Mutating a nanobody against a bacterial Aha1-like protein

The nanobody covers a surface where helices bearing aromatic side chains meet several strands and an acidic loop. This surface belongs to a bacterial Activator of Hsp90 ATPase homologue 1/2-like C-terminal domain-containing protein, the target. All structures and effects described here come from computation, not from experiment.

Target sequence: MSLIPTGRVTGEGDRCRLVLTRTFQTPVREVWAAVTEDARLARWIGTFTGDPASGEVTFQMTAEDGAPAQQVEIRECTPPHALRVGIHAGSERWLLDLELAEADGVTTLTFSQPGLDPAAAENVGPGWEYYLDRLVAAETGGEPAAVDFERDYYPAMRDHYQRQASALSPQA

Starting binder sequence: QLQLVESGGGLVQAGGSLRLSCTASGSFKGQGWFRQGPGKEREFVAYIPLILFFPYYADSVKGRFTISRDNAKNTLYLQMNSLKSEDTAVYYCAAKDGGKLKPKVWGKGTRVTVSS

Computed backbone of the complex, before any changes:
Amino acid sequence: MSLIPTGRVTGEGDRCRLVLTRTFQTPVREVWAAVTEDARLARWIGTFTGDPASGEVTFQMTAEDGAPAQQVEIRECTPPHALRVGIHAGSERWLLDLELAEADGVTTLTFSQPGLDPAAAENVGPGWEYYLDRLVAAETGGEPAAVDFERDYYPAMRDHYQRQASALSPQA
Amino acid sequence: QLQLVESGGGLVQAGGSLRLSCTASGSFKGQGWFRQGPGKEREFVAYIPLILFFPYYADSVKGRFTISRDNAKNTLYLQMNSLKSEDTAVYYCAAKDGGKLKPKVWGKGTRVTVSS
Repeated sequence: MSLIPTGRVTGEGDRCRLVLTRTFQTPVREVWAAVTEDARLARWIGTFTGDPASGEVTFQMTAEDGAPAQQVEIRECTPPHALRVGIHAGSERWLLDLELAEADGVTTLTFSQPGLDPAAAENVGPGWEYYLDRLVAAETGGEPAAVDFERDYYPAMRDHYQRQASALSPQA
Repeated sequence: QLQLVESGGGLVQAGGSLRLSCTASGSFKGQGWFRQGPGKEREFVAYIPLILFFPYYADSVKGRFTISRDNAKNTLYLQMNSLKSEDTAVYYCAAKDGGKLKPKVWGKGTRVTVSS
């Protein structure tokens, strides 16, 4: 059974915003720990060193072997609801926003990336689908390592994001 | 067998631009550009992971160089703007072959010469 892409791409001028959500039958503070504590992050995405209270950490993505460590700016950390980070990439800057809300025993995680190049959405969207599913696996007793990018995410989800990005600029 | 083929090098005046390309056969865990200037050790220039595509740059090239990747074409690019004489080097495309801390597969390199 093929996975169904879940993310949405909306326009922001000549850029776009990527938004994905996941839900957990888990208290908000437990999901918050999964996305902020080093040992928990290591299960699904990577590790950091440094003191977040200083406003920056050195982050290394460990699910992608050999990725260099990089500085990540902590733009907001409001436990247990909001984490916003920034990453420089040459002349580009990635802003990554994570929001948690609990209602009726369900925690909803909303991930967003504003200011994304629409041409990049077909690659970046499947990547975040993959990592967020690794987080879900970690929090539900599954195996994050069993989530398979090449089998289930890219190119499998590429057309979904490509179509949404193309729809943002239907004519010149 | 994984192979990397670079192109796009050449002679350019300071302040100019060049675009390097690297086409790969097969798949791997991420790609990057390295360079070796005259009499120098090979140094890191830029790297882009396979999954999230977030690029990393050496401090000496931030703001001037842009790495990008077209997964459909299995091709890595390096757009080099505002070139300086110290950018003169042989530029190498490199790929990681899973589980290793440094690149395992290298291209033959493409020469970039920046004249004053």

Residues are numbered sequentially along each chain, not by an antibody scheme. At the start, binder residues 47 to 57 make most of the contacts, reaching the target's loop around Glu64, its helix from Asn123 to Tyr131, and its strand residues Ile87, Ala89 and Trp94. Each candidate is made from the running best, initially the starting design.

1. Ile51Tyr changes a binder residue that lies against target Glu64, Gly127, Tyr130, Tyr131 and Phe149, with a backbone hydrogen bond to Glu64. The variant is predicted to engage the target less strongly than the running best does. It cannot be placed reliably, so its contacts are unknown. A long, rigid ring may be too much for a site already lined with aromatics.

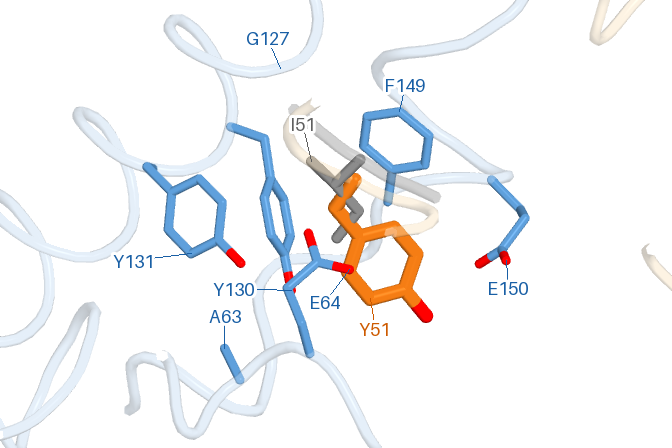
Ile51Tyr, with the old side chain in gray, the new one in orange, and target residues including Glu64, Tyr130, Tyr131 and Phe149 in blue. Throughout, dashed lines are the polar contacts of just the one model drawn; a bond that most other predictions lack is treated as absent in the text.

2. Leu52His replaces a binder leucine nestled against target Met61, Gly127, Trp128 and Tyr131. By prediction, the variant should bind less tightly than the running best. No dependable binding geometry emerges. Burying a polar imidazole in this largely hydrophobic patch is probably costly, and the flat ring may also fit poorly.

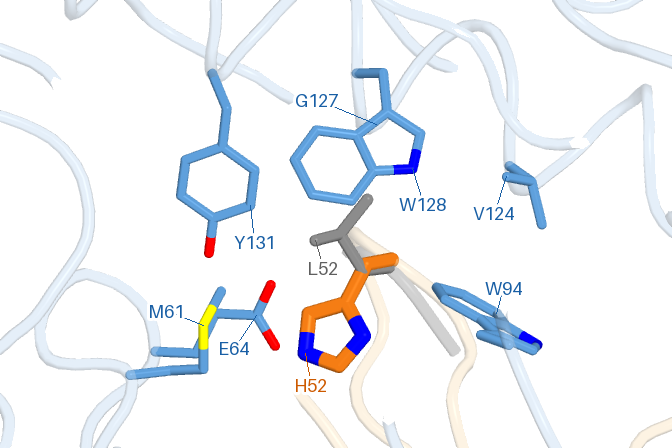
Leu52His among target Met61, Trp94, Gly127, Trp128 and Tyr131.

3. Phe54Ile removes a binder ring that spreads over target Gln70, Ile87, His88, Ala89 and Trp94. Modeling suggests that the binder retains about the same affinity, and the mutation is not kept. Isoleucine touches only target Trp94, and binder Tyr47 loses target Ala67. The ring's broad coverage seems dispensable when a smaller hydrophobic group takes its place.

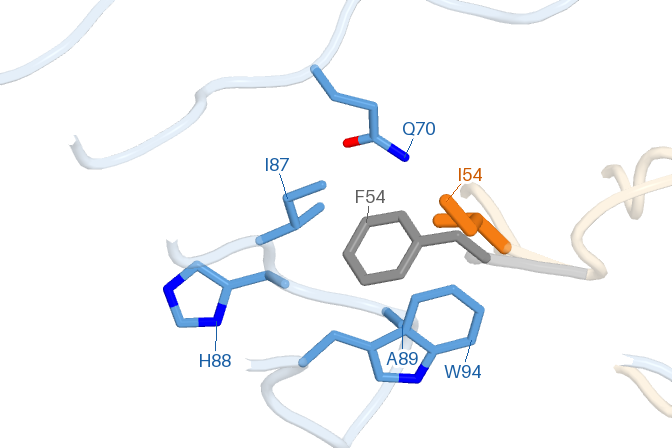
Phe54Ile beside target Gln70, Ile87, His88, Ala89 and Trp94.

4. Pro49Asn/Leu52Met/Pro55Ser alters the binder prolines resting on target Glu64 and Ala89, respectively, and the leucine facing target Met61 and Trp128. The variant is expected to bind less avidly than the running best. Its position on the target is uncertain. Losing both prolines could loosen the loop, and methionine is more flexible than leucine, but no single mutation can be blamed.

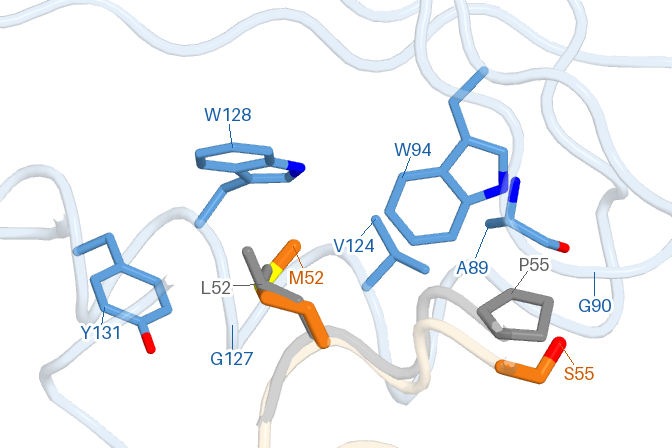
Leu52Met and Pro55Ser with target Ala89, Trp94, Trp128 and Tyr131.

5. Phe53Tyr adds a hydroxyl to the binder ring that leans on target Asn123. Predicted affinity for the target: roughly maintained. Tyrosine also reaches target Ala120 and Val124, while binder Tyr47 and Phe54 lose target Ala67 and His88, respectively. The gains and losses may cancel, and the running best stays unchanged.

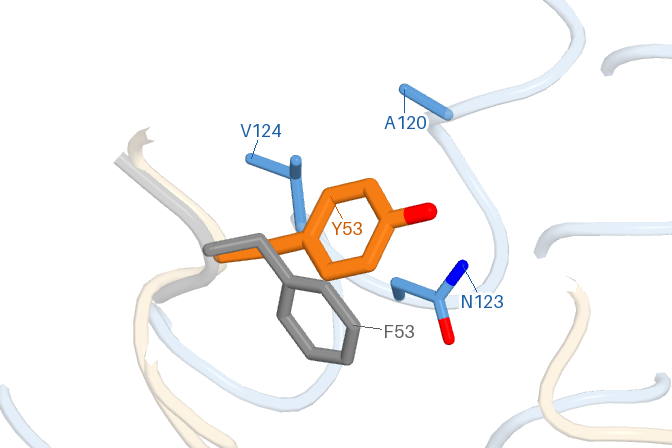
Phe53Tyr next to target Ala120, Asn123 and Val124.

6. Tyr47Asp/Phe54His/Tyr56Trp changes three binder aromatics. Tyr47 covers target Ala67 and Pro68, Phe54 covers the target strands, and Tyr56 meets target Pro68 and Gln70. In the calculation, this candidate underperforms the running best. It yields no trustworthy complex. Aspartate near an acidic loop is a plausible liability, though its effect cannot be separated from the other two.

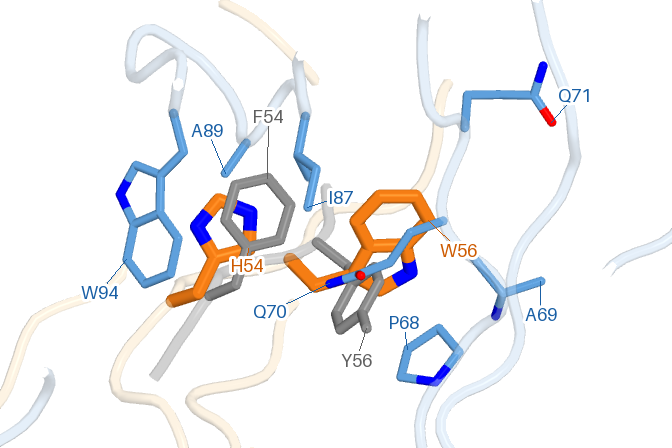
Phe54His and Tyr56Trp near target Pro68, Gln70, Ile87 and Trp94.

7. Leu50Trp enlarges a binder residue whose only contact is a backbone hydrogen bond to target Glu64. The variant is predicted to engage the target more strongly than the running best does, and it is carried forward. Tryptophan keeps that bond and settles against target Phe149 and Glu150, while binder Lys29 gains a salt bridge to Glu150. The ring probably helps by covering surface that leucine leaves unused.

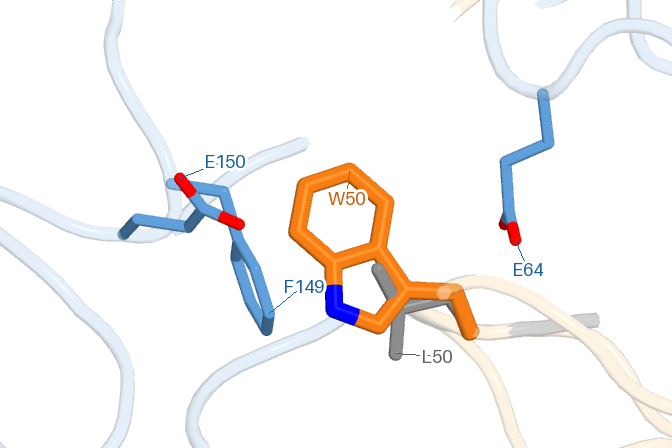
Leu50Trp with target Glu64, Phe149 and Glu150.

8. Ile51Val trims a carbon from the binder side chain amid target Glu64, Gly127, Tyr130, Tyr131 and Phe149. According to the model, the variant should bind about as well as the running best, which keeps isoleucine. Valine preserves the same contacts, suggesting that the extra carbon matters little. New hydrogen bonds, from binder Tyr47 to the target Asp65 backbone and from binder Trp50 to target Glu150, bring no clear gain.

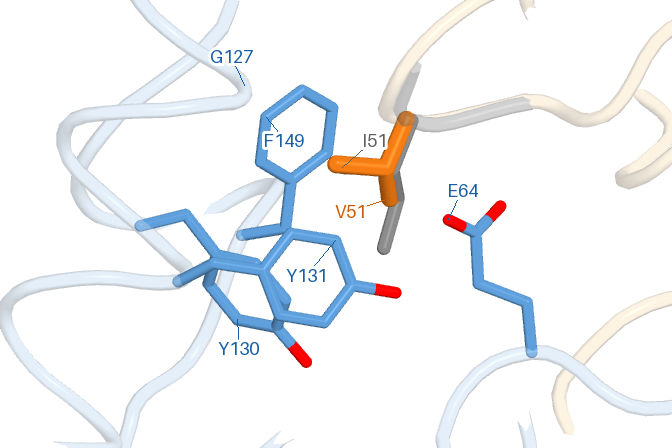
Ile51Val among target Glu64, Gly127, Tyr130, Tyr131 and Phe149.

9. Phe53Tyr/Phe54Pro/Leu101Ile changes the binder rings on target Asn123 and on the strands, along with a leucine that has no consistent target contact. Modeling suggests that the binder loses affinity. Its bound arrangement is unresolved. Since Phe53Tyr alone is tolerated in the starting design, suspicion falls mainly on proline, which restricts the backbone, but this candidate does not isolate it.

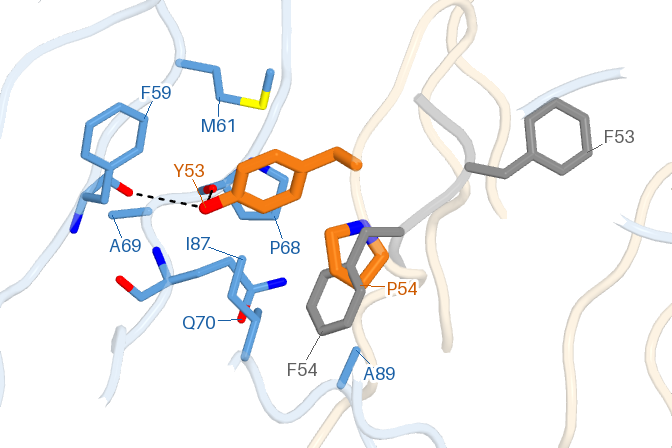
Phe53Tyr and Phe54Pro with target Met61, Gln70, Ile87 and Ala89.

10. Leu52Pro replaces a binder residue that now touches target Met61, Trp94, Gly127, Trp128 and Tyr131 and makes a backbone hydrogen bond to Glu64. The variant is expected to bind far less avidly than the running best. The model finds no convincing placement. Proline lacks both leucine's reach and a backbone NH, so it could empty the pocket and disturb the loop at once.

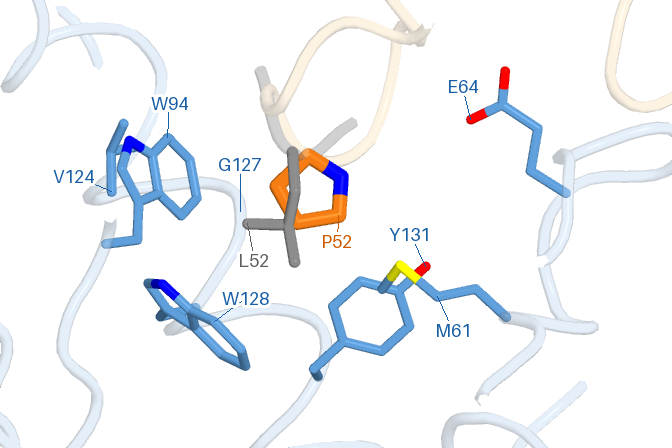
Leu52Pro facing target Met61, Glu64, Trp94, Trp128 and Tyr131.

11. Trp50His shrinks the binder ring lying on target Phe149 and Glu150. Computed affinity for the target: about the same, so tryptophan stays. Histidine still touches Phe149 and hydrogen-bonds to Glu150, though the backbone bond to target Glu64 disappears. Binder Tyr47 picks up target Asp65 and Gly66. A smaller ring with a polar contact can apparently serve here too.

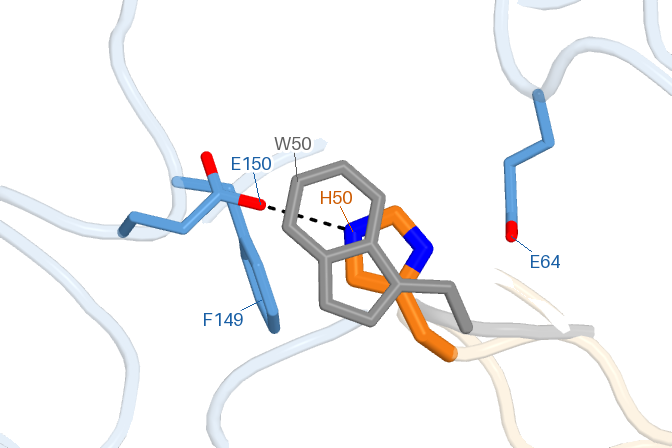
Trp50His beside target Glu64, Phe149 and Glu150.

12. Ile51Leu moves the branch point of the binder side chain next to target Gly127, Tyr130, Tyr131 and Phe149. As modeled, the candidate underperforms the running best. Leucine loses Gly127 but keeps the rest, including the backbone bond to target Glu64. With valine tolerated and tyrosine disfavored, the site seems to prefer a compact side chain branched at the beta carbon.

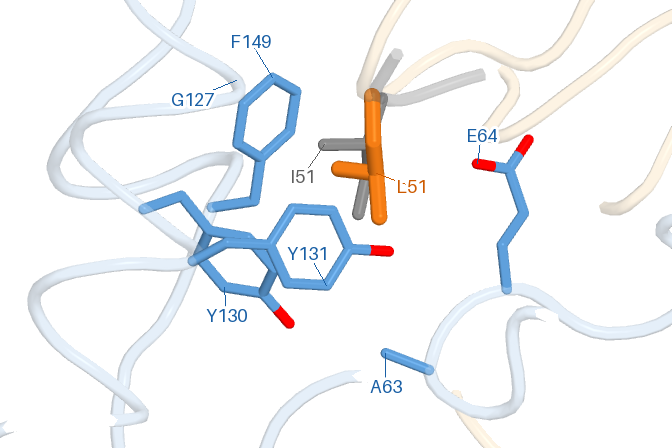
Ile51Leu with target Glu64, Gly127, Tyr130, Tyr131 and Phe149.

13. Phe53Asp puts a short acid in place of the binder ring resting on target Asn123. The variant is predicted to engage the target more strongly than the running best does, so Asp53 joins Trp50 in the binder. Aspartate hydrogen-bonds to Asn123, and binder Phe54 gains target Glu92 and Arg93. The target's amide is probably better served by a hydrogen-bond acceptor than by contact with a phenylalanine or tyrosine ring.

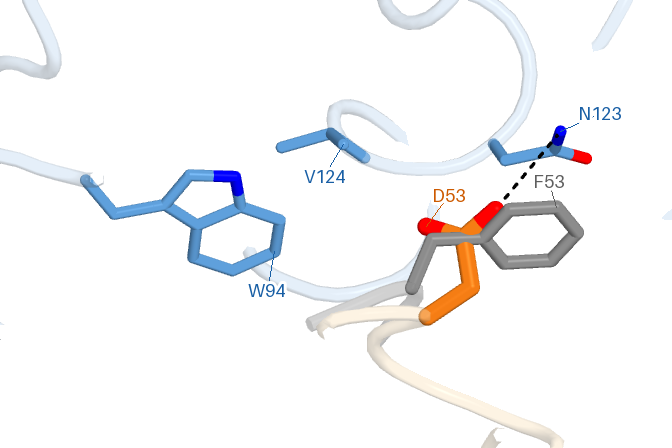
Phe53Asp near target Trp94, Asn123 and Val124.

14. Gly98Arg adds a long, positive side chain at a binder position with no lasting target contact. By prediction, the variant should bind about as well as the running best, and it is not kept. Arginine forms a salt bridge with target Glu150. The cost of desolvating and ordering the side chain may offset that attraction.

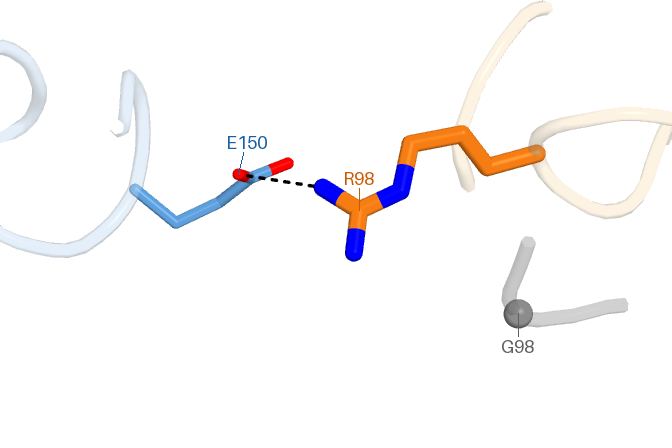
Gly98Arg and target Glu150, with the old binder superimposed on the new pose.

15. Pro55Gln replaces a binder proline that now sits against target Glu92. Modeling suggests that the binder loses affinity. Glutamine touches target Ala89, and binder Tyr57 and Leu101 gain target Gly90 and Gly66, respectively. However, binder Leu52 loses target Trp94, and binder Phe54 loses target Glu92 and Arg93. Proline's rigidity may help hold its neighbors in position.

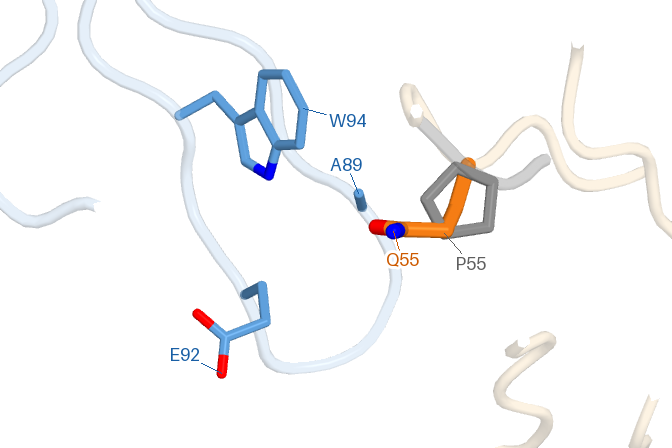
Pro55Gln beside target Ala89, Glu92 and Trp94.

16. Pro49Ser/Phe54Leu/Leu101Ser changes a binder proline that grazes target Glu64, the ring spanning the target strands, and a leucine now touching target Asp65. The variant is expected to bind more avidly than the running best, and all three mutations are kept. Binder Ser49 hydrogen-bonds to target Glu64, Leu54 lies on target Ile87, Ala89 and Trp94, and Ser101 has no stable partner. Nearby, binder Ile51 regains target Gly127 but loses its backbone bond to Glu64, and binder Leu52 regains target Met61. The new hydrogen bond and a reseated loop could explain the gain, but the credit cannot be divided among the mutations.

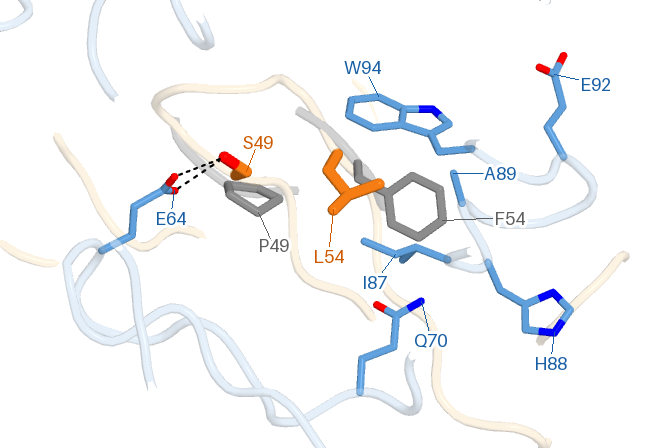
Pro49Ser and Phe54Leu with target Glu64, Ile87, Ala89 and Trp94.

17. Leu52Phe enlarges the binder side chain enclosed by target Met61, Trp94, Gly127, Trp128 and Tyr131. Predicted affinity for the target: greatly worsened. The ring trades target Met61 for Val124. Binder Ile51 recovers its backbone bond to target Glu64, but binder Asp53 loses its hydrogen bond to target Asn123. The bulkier group probably shifts the loop, suggesting that this pocket selects for shape as well as hydrophobicity.

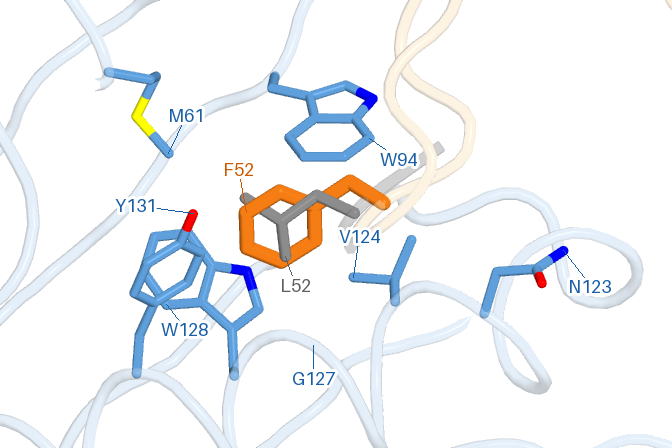
Leu52Phe among target Met61, Trp94, Asn123, Val124, Trp128 and Tyr131.

18. Lys102His changes a binder residue that makes no persistent contact with the target. In the calculation, the candidate performs like the running best and is not adopted. Histidine finds no steady partner either, as might be expected outside the interface.

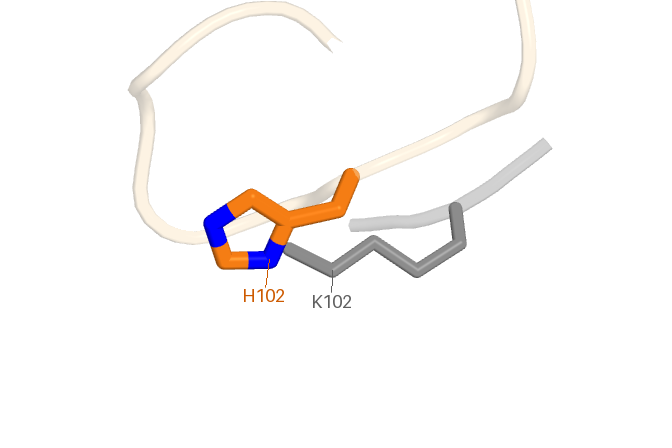
Lys102His, with the old binder superimposed on the new pose and no target residue near enough to draw.

The overall best is candidate 16, which carries Pro49Ser/Leu50Trp/Phe53Asp/Phe54Leu/Leu101Ser. It is predicted to bind far better than the starting design, although confidence in its modeled interface is only moderate.

Final binder sequence: QLQLVESGGGLVQAGGSLRLSCTASGSFKGQGWFRQGPGKEREFVAYISWILDLPYYADSVKGRFTISRDNAKNTLYLQMNSLKSEDTAVYYCAAKDGGKSKPKVWGKGTRVTVSS

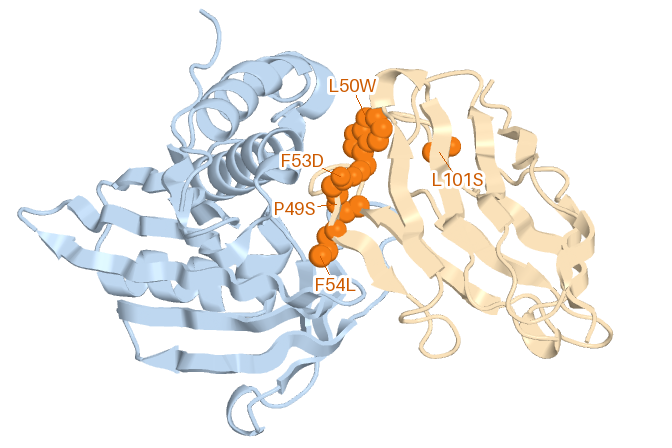
The whole final complex, with the target in pale blue, the binder in pale orange, and the side chains that differ from the start as orange spheres.

The predictions favor a binder with a closely fitted aliphatic center. Binder position 52 does best with leucine, set against target Met61, Trp94, Gly127, Trp128 and Tyr131. Position 51 suits isoleucine or valine beside target Tyr130, Tyr131 and Phe149. Around them, the models prefer a ring at binder position 50, tryptophan or histidine, to reach target Phe149 and Glu150, an aspartate at 53 to hydrogen-bond with target Asn123, and proline at 55. Binder position 54 accepts several hydrophobic side chains over target Trp94. Serine at binder position 49 offers a hydrogen bond to target Glu64, though it is supported only as part of a combination. Binder Tyr47 and Tyr56 flank target Pro68 and are not tested singly.

The predictions argue against histidine at binder position 52, and most strongly against proline or phenylalanine there. They also disfavor tyrosine or leucine at 51 and glutamine at 55. Histidine or proline at 54 and aspartate at 47 are suspect, but only from combined mutations. Changes at the margins, even one that adds a salt bridge, bring no clear predicted gain by themselves.